# Side-chain replacements in a minibinder against a DsrE family protein

The target is a DsrE family protein.

Target sequence: MSHPSPKTLVVIQTDPTKSHRAVEALRIALGLGSHNEGQDISIVLCGRAPHLLADDTDAIVDGDILEKHLPVFLEWGTPFFIATDADLPHHFLADIVTKPITPAEIGAALDAADRVLVFP

Starting binder: RRNKMIIVVTATEDEEIEIGDLEITVFILTFTDNDGNEQKITGYVVERDGKIIEASASFEEVER

Predicted starting complex, target first:
Amino acid sequence: MSHPSPKTLVVIQTDPTKSHRAVEALRIALGLGSHNEGQDISIVLCGRAPHLLADDTDAIVDGDILEKHLPVFLEWGTPFFIATDADLPHHFLADIVTKPITPAEIGAALDAADRVLVFP
Amino acid sequence: RRNKMIIVVTATEDEEIEIGDLEITVFILTFTDNDGNEQKITGYVVERDGKIIEASASFEEVER
């Protein structure tokens, strides 16, 4: 009721400069949310995963694929929840919606979601 | 109600298929949840001229 759990919570912990799995996680989130423009999903970025949203994607593994996926999330207006203890890029992309989320709030979201996917 | 906590150790399979001016990527993610149950997500992304024009994914229920 207050912002309740989504049906699916996607938690990305993967360093996108080290592994293609971070971009794969966004592809999966995009597919899972496509039927209702992301209304059933929430995305949490932990560790170095916020680098997915950097204004410079040169260091990102599969950055060309990422550049195809991000515009869809921007069109949906999807907020990206950024862990308050995460490692952040110097600058986020200009139009990205981000919201801070604490470790305690992440724990609450994990408990409330119908399904949780964690990409370590 | 379903097991809500899934720790994903990811193995992804995908295939790219070209049909005319479309590129279709089909993917399957298979993982074992904390209860030992096998779970799958299957989906696809359709591109035209490098832009995504359609996408879908869904959980495939496996035995409880």

Every structure and outcome here is a computational prediction, and none has been tested in the laboratory.

## Round 1: I to S at position 6, I to V at position 41

The starting binder is our first template, the design on which replacements are made and against which they are judged. Its I6, in strand 1, grazes target V116 and V118, while I41, in strand 4, rests against target I28 and L117. Following their replacement by serine and valine, the complex shows impaired predicted binding, and the template stands.

The variant cannot be placed reliably on the target, so there are no new contacts to read. Both replacements remove nonpolar surface, and serine is less suited to a strand than isoleucine, but either change could be responsible.

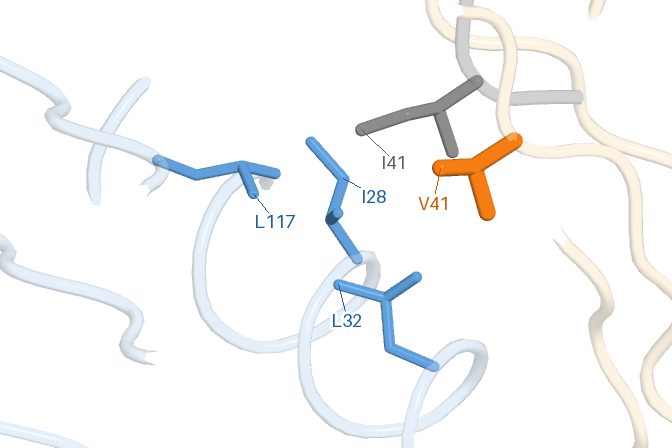
I to V at position 41, with the old side chain in gray, the new one in orange, and target I28, L32 and L117 in blue. Dashes in these pictures mark polar contacts in a single prediction; only those that persist from model to model count as bonds in the text.

## Round 2: L to D at position 22, S to G at position 56

Binder L22, in strand 3, has no lasting contact with the target, and S56, in strand 5, just brushes target G31. With aspartate and glycine in their places, the computed verdict is a gain, and both enter the template.

D22 also stays off the target, while G56 lightly touches target G31 and S34. So small a difference hardly explains the gain, and neither replacement can be credited alone.

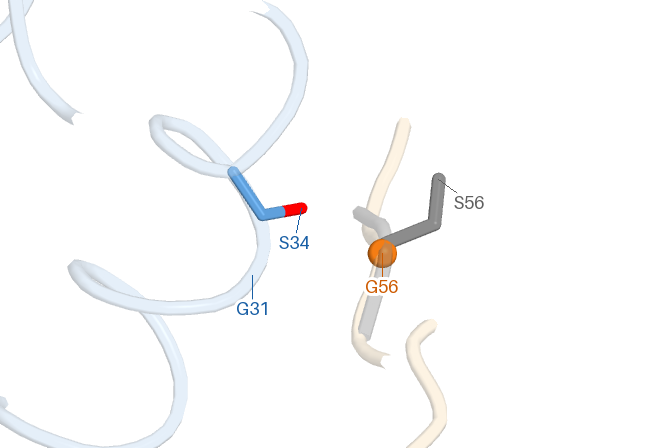
S to G at position 56, beside target G31 and S34.

## Round 3: I to T at position 7, L to P at position 29

Binder I7, in strand 1, makes backbone hydrogen bonds with target V116 and V118 and lays its side chain on L117. Binder L29, in strand 3, sits against target I28 and F119. In the double mutant, predicted binding is roughly preserved, and the template is kept.

T7 retains the contact with target L117 and the backbone bond to V118, though not the one to V116. P29 still meets target I28 but no longer F119. Threonine is branched like isoleucine, which may help it stand in. Proline usually disrupts a strand, so its apparent tolerance here is surprising.

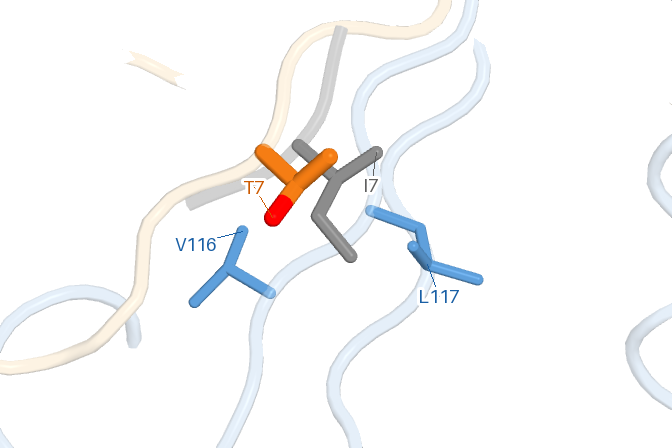
I to T at position 7, with target V116 and L117.

## Round 4: T to V at position 12

Binder T12, in a loop, leans on target E24 and hydrogen bonds to it. For valine at this position, binding is expected to rise sharply, and V12 joins the template.

Valine has nearly the shape of threonine, with a methyl in place of the hydroxyl. It gives up the hydrogen bond, stays against target E24 and now reaches I28. Elsewhere, binder T25 settles onto target R27, while binder L29 and F59 lose their packing against target F119 and L117, respectively. The likely lesson is that covering the nonpolar I28 on the target's helix is worth more than a hydrogen bond that water could equally supply.

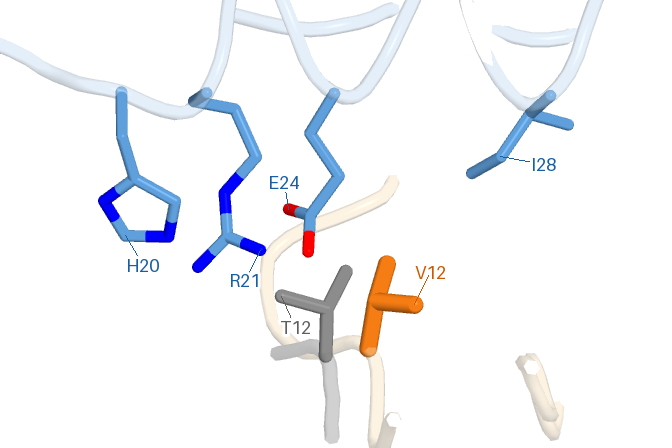
T to V at position 12, among target H20, R21, E24 and I28.

## Round 5: R to N at position 1

R1, at the binder's N terminus, has no settled partner on the target. If it becomes asparagine, the binder is predicted to bind less strongly, so the template keeps arginine.

N1 finds no partner either, and the contacts do not explain the loss. A weaker long-range attraction to acidic target residues such as D111 and D114 is one possibility.

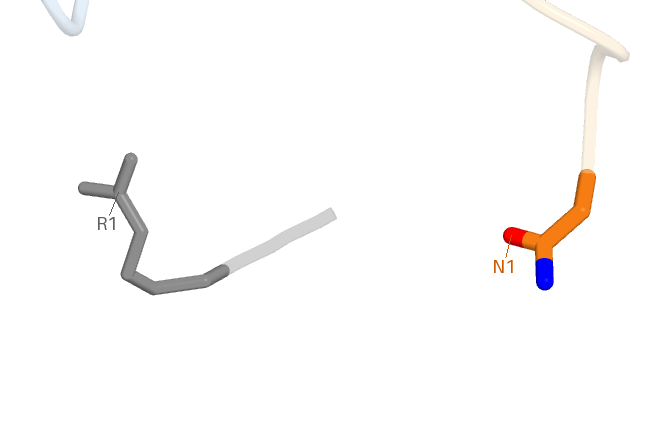
R to N at position 1, with the old binder overlaid on the new pose and no target residue near enough to draw.

## Round 6: R to K at position 2, L to S at position 29, G to L at position 56

All three binder residues make only glancing contacts in the template: loop residue R2 with target D111, L29 with target L117, and G56 with target G31 and S34. After the three replacements, the modelled complex shows poorer binding, and none is kept.

K2 has no stable contact, S29 grazes target I28, and L56 grazes target G31. Binder I41 and F59 gain packing on target I28 and L117, respectively. However, binder K4 loses its hydrogen bonds to the backbone of target L110 and A113, and binder T10 loses its backbone bond to target R21. Those losses may outweigh the added packing, though they cannot be traced to one replacement.

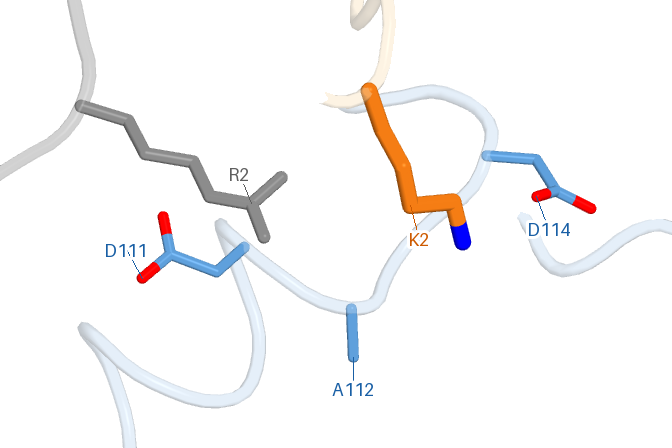
R to K at position 2, with the old binder overlaid on the new pose, near target D111, A112 and D114.

## Round 7: R to P at position 2, A to E at position 11, D to K at position 22

In the binder's loops, R2 skims target D111 and A11 skims target R21, while D22 makes no regular contact. The predicted verdict on this trio is a loss, and the template is unchanged.

P2 and K22 hold no target contact, and E11 only brushes target R21, forming no salt bridge despite the opposite charges. Losing R2 is common to this round and the previous one, which is suggestive, but neither isolates it.

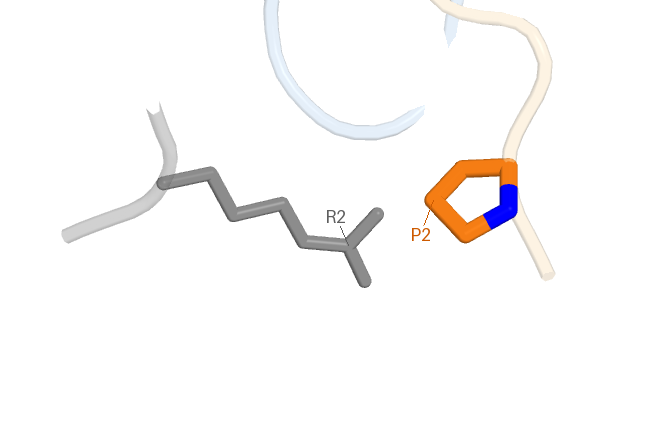
R to P at position 2, with the old binder superposed on the new pose and no target residue within drawing range.

## Round 8: E to F at position 23, V to E at position 26, G to S at position 56

Binder E23 and V26 lie in strand 3 without engaging the target, and G56 lightly touches target G31 and S34. In this mutant, predicted binding is enhanced. All three replacements enter the template, returning position 56 to its original serine.

F23 and E26 do not engage the target either. S56 grazes target G31, and binder A55 loses a backbone hydrogen bond to target S34. Nothing at the interface accounts for the improvement, which might instead arise within the binder's own sheet.

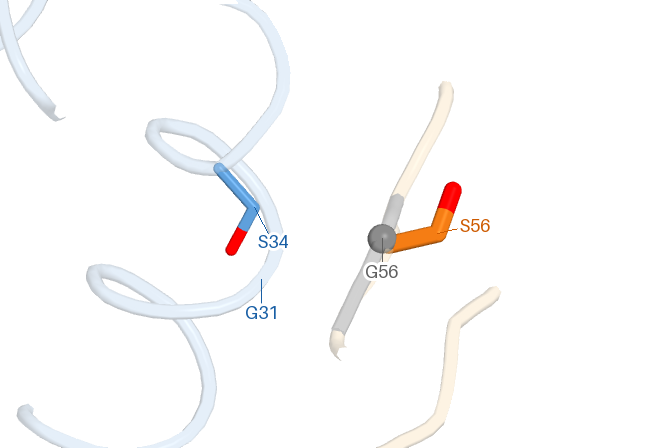
G to S at position 56, next to target G31 and S34.

## Round 9: D to Y at position 14, I to F at position 28, S to G at position 56

Binder D14, in strand 2, forms a salt bridge with target R27 while lying near the like-charged E24. The binder's own I28, in strand 3, has no persistent target contact, and S56 brushes target G31. For these replacements together, binding is expected to fall, and the template stays.

Y14 lies against target E24 and hydrogen bonds to it. Binder T25 gains a hydrogen bond to target R27, and the backbones of binder A55 and G56 bond to target S34. Against that, the salt bridge disappears, binder F27 and V45 come off target R27, and binder I52 comes off target K68. The added hydrogen bonds seem a poor trade for that charge pair and packing.

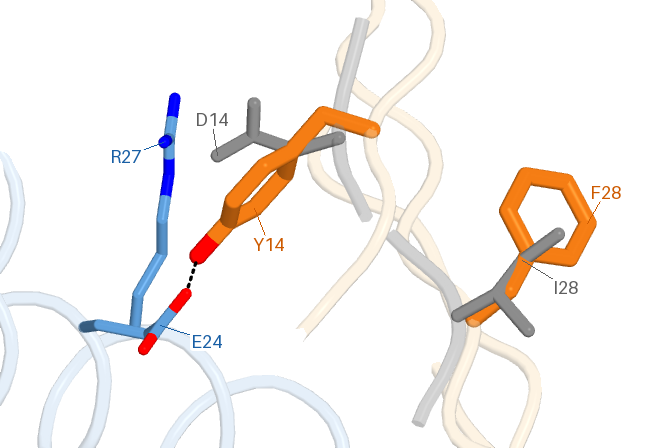
D to Y at position 14 and I to F at position 28, with target E24 and R27.

## Round 10: F to D at position 27, V to W at position 45

Binder F27, in strand 3, covers target R27 and I28, and binder V45, in strand 4, presses on the same arginine. With aspartate and tryptophan there, the binder is predicted to bind far less strongly, and both are discarded.

D27 makes a salt bridge with target R27 but sits close to the negative E24. W45 contacts target R27 and G31 and hydrogen bonds to the arginine's backbone, while binder I52 gains a backbone bond with target K68. Meanwhile target I28 loses both the phenyl ring and binder V12, and binder T25 leaves target R27. Uncovering this nonpolar patch is a plausible cause, although tryptophan's bulk may contribute.

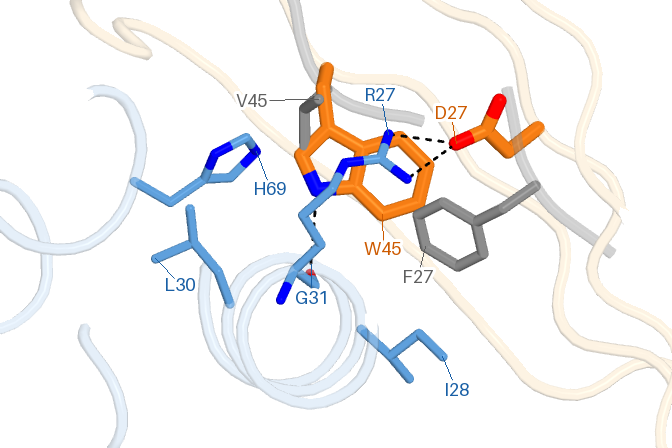
V to W at position 45 and F to D at position 27, with target R27, I28, L30, G31 and H69.

## Round 11: T to V at position 25

Binder T25, in strand 3, rests on target R27. Following its replacement by valine, the complex shows essentially unchanged predicted binding, and the template retains threonine.

V25 makes the same contact, so shape probably matters more here than the hydroxyl. Compare position 12, where the same replacement reaches an additional nonpolar partner; here it finds none.

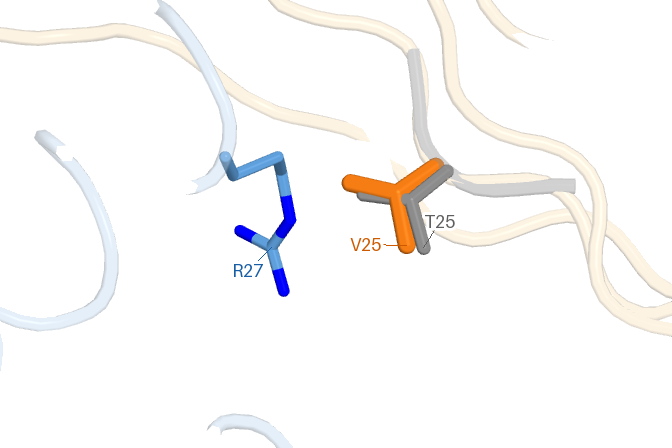
T to V at position 25, against target R27.

## Round 12: I to G at position 6, D to L at position 14

Binder I6 lies against target V116, and D14 holds its salt bridge to target R27. With glycine and leucine, the computed verdict is a heavy loss, and the template stands.

L14 scarcely reaches target R27. G6 takes up backbone hydrogen bonds with target V116 and V118, while binder M5 and I7 lose theirs to V116 and binder V9 loses its bond to V118. This looks like strand 1 slipping out of register, which a flexible glycine could allow. New contacts from binder F31 and F59 to target L117, and from binder A55 to target S34, do not compensate. The altered pairing and the missing salt bridge may both matter.

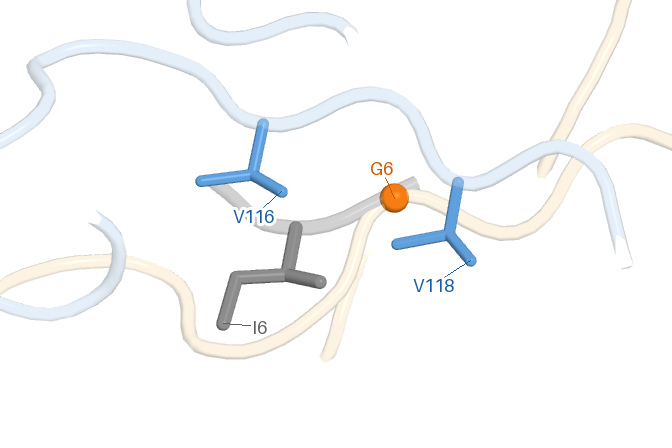
I to G at position 6, alongside target V116 and V118.

## Round 13: K to R at position 40

Binder K40, in strand 4, has no consistent contact with the target. In the arginine mutant, modelled binding is about the same, and lysine stays in the template.

R40 is equally uninvolved, and keeping the charge at such a position presumably changes little.

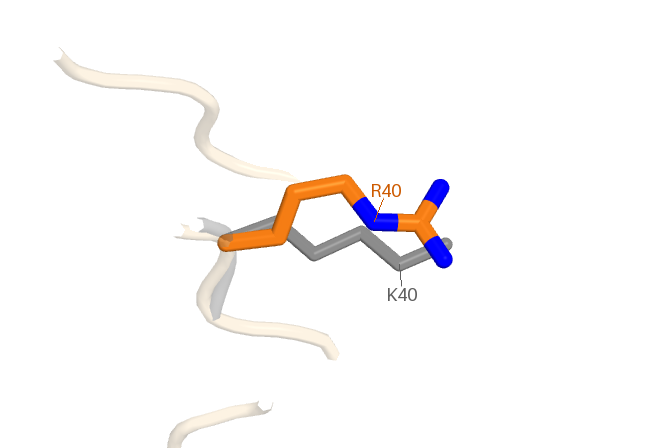
K to R at position 40, with no target residue close enough to show.

## Round 14: I to E at position 7

Binder I7 pairs through its backbone with target V116 and V118, with its side chain on L117. For glutamate here, binding is expected to fall steeply, so isoleucine remains.

E7 keeps those contacts and even adds a salt bridge to target R115. Binder L29, F31 and I41 gain packing on target F119, L117 and L32, respectively, while binder T10 loses target R21 and binder T25 loses target R27. The contacts alone would not suggest so large a loss. Probably a carboxylate pays dearly for shedding water beside a leucine, a cost that the uncharged threonine of round 3 largely avoids.

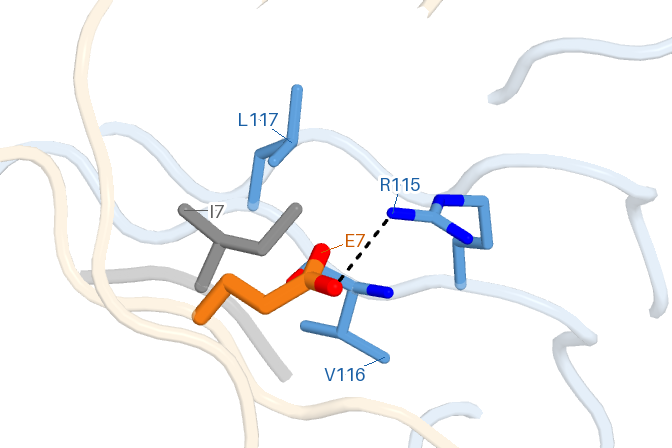
I to E at position 7, with target R115, V116 and L117.

## Round 15: Q to M at position 39

Binder Q39, in strand 4, makes no sustained contact with the target. If it becomes methionine, the binder is predicted to bind more strongly, and M39 enters the template.

M39 makes none either, so the interface offers no explanation. An indirect effect on the binder's fold is conceivable.

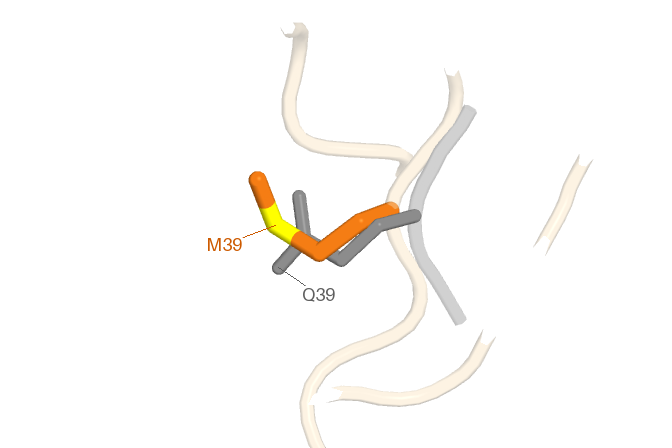
Q to M at position 39, with no target residue near enough to appear.

## Round 16: I to S at position 52

Binder I52, in strand 5, nestles against K68, H69 and V72 on a target helix. Following its replacement by serine, the complex shows weaker predicted binding, and the template keeps isoleucine.

S52 hydrogen bonds to target H69 and the backbone of K68, and binder V45 picks up target L30. Serine no longer reaches target V72, however, and its polar bonds apparently cannot make up for the nonpolar surface that isoleucine buries.

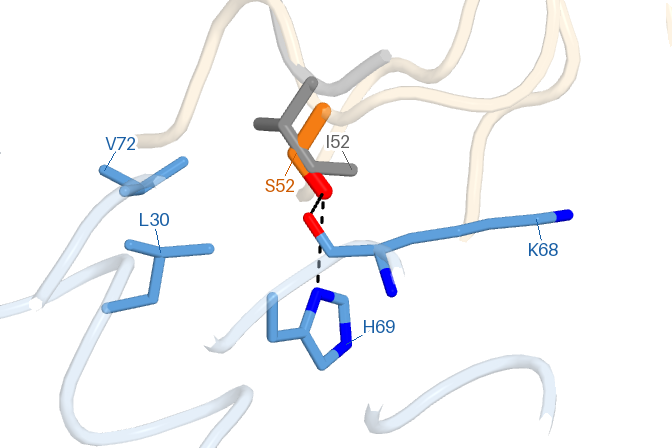
I to S at position 52, among target L30, K68, H69 and V72.

## Round 17: R to N at position 1, S to G at position 56

Binder R1 has no fixed target partner, and S56 grazes target G31. With asparagine and glycine, the computed verdict is neutral, and the template is retained.

N1 brushes target D111, and G56 brushes target G31 and S34. Since the same asparagine is unfavorable alone in round 5, either glycine offsets it or its effect depends on the template.

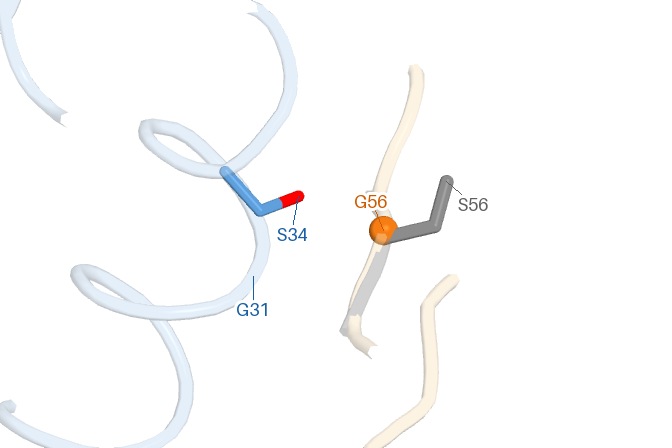
S to G at position 56, with target G31 and S34.

## What this target wants from a binder

The best design is the template left by round 15. It differs from the start by V12, D22, F23, E26 and M39, and has far better predicted binding and a confidently modelled interface.

Final binder: RRNKMIIVVTAVEDEEIEIGDDFITEFILTFTDNDGNEMKITGYVVERDGKIIEASASFEEVER

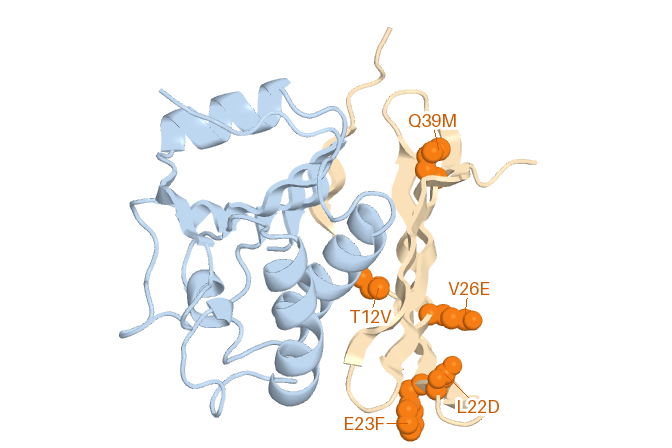
The final complex, with the target in pale blue, the binder in pale orange, and side chains that differ from the start as orange spheres.

The predictions favor a binder that pairs a strand with the target's C-terminal strand. Binder M5, I7 and V9 supply backbone bonds to target D114, V116 and V118, and binder K4 bonds to the target backbone just before that stretch. Branched, uncharged side chains appear to suit positions 6 and 7.

Over the target's helices, the predictions favor nonpolar cover: binder V12 and F27 on target I28, and binder I52 on target K68, H69 and V72. Binder A57 and F59 cover target L32, though neither is varied. Target R27 is surrounded by binder F27, V45 and either threonine or valine at position 25, with a salt bridge from binder D14.

The clearest things to avoid are glutamate at position 7 and serine at position 52. Glycine or serine at position 6, and the loss of D14 or F27, also look unfavorable, though each is tested only alongside other replacements. Across these predictions, extra hydrogen bonds and salt bridges do not pay when they come at the expense of a well-fitted nonpolar side chain.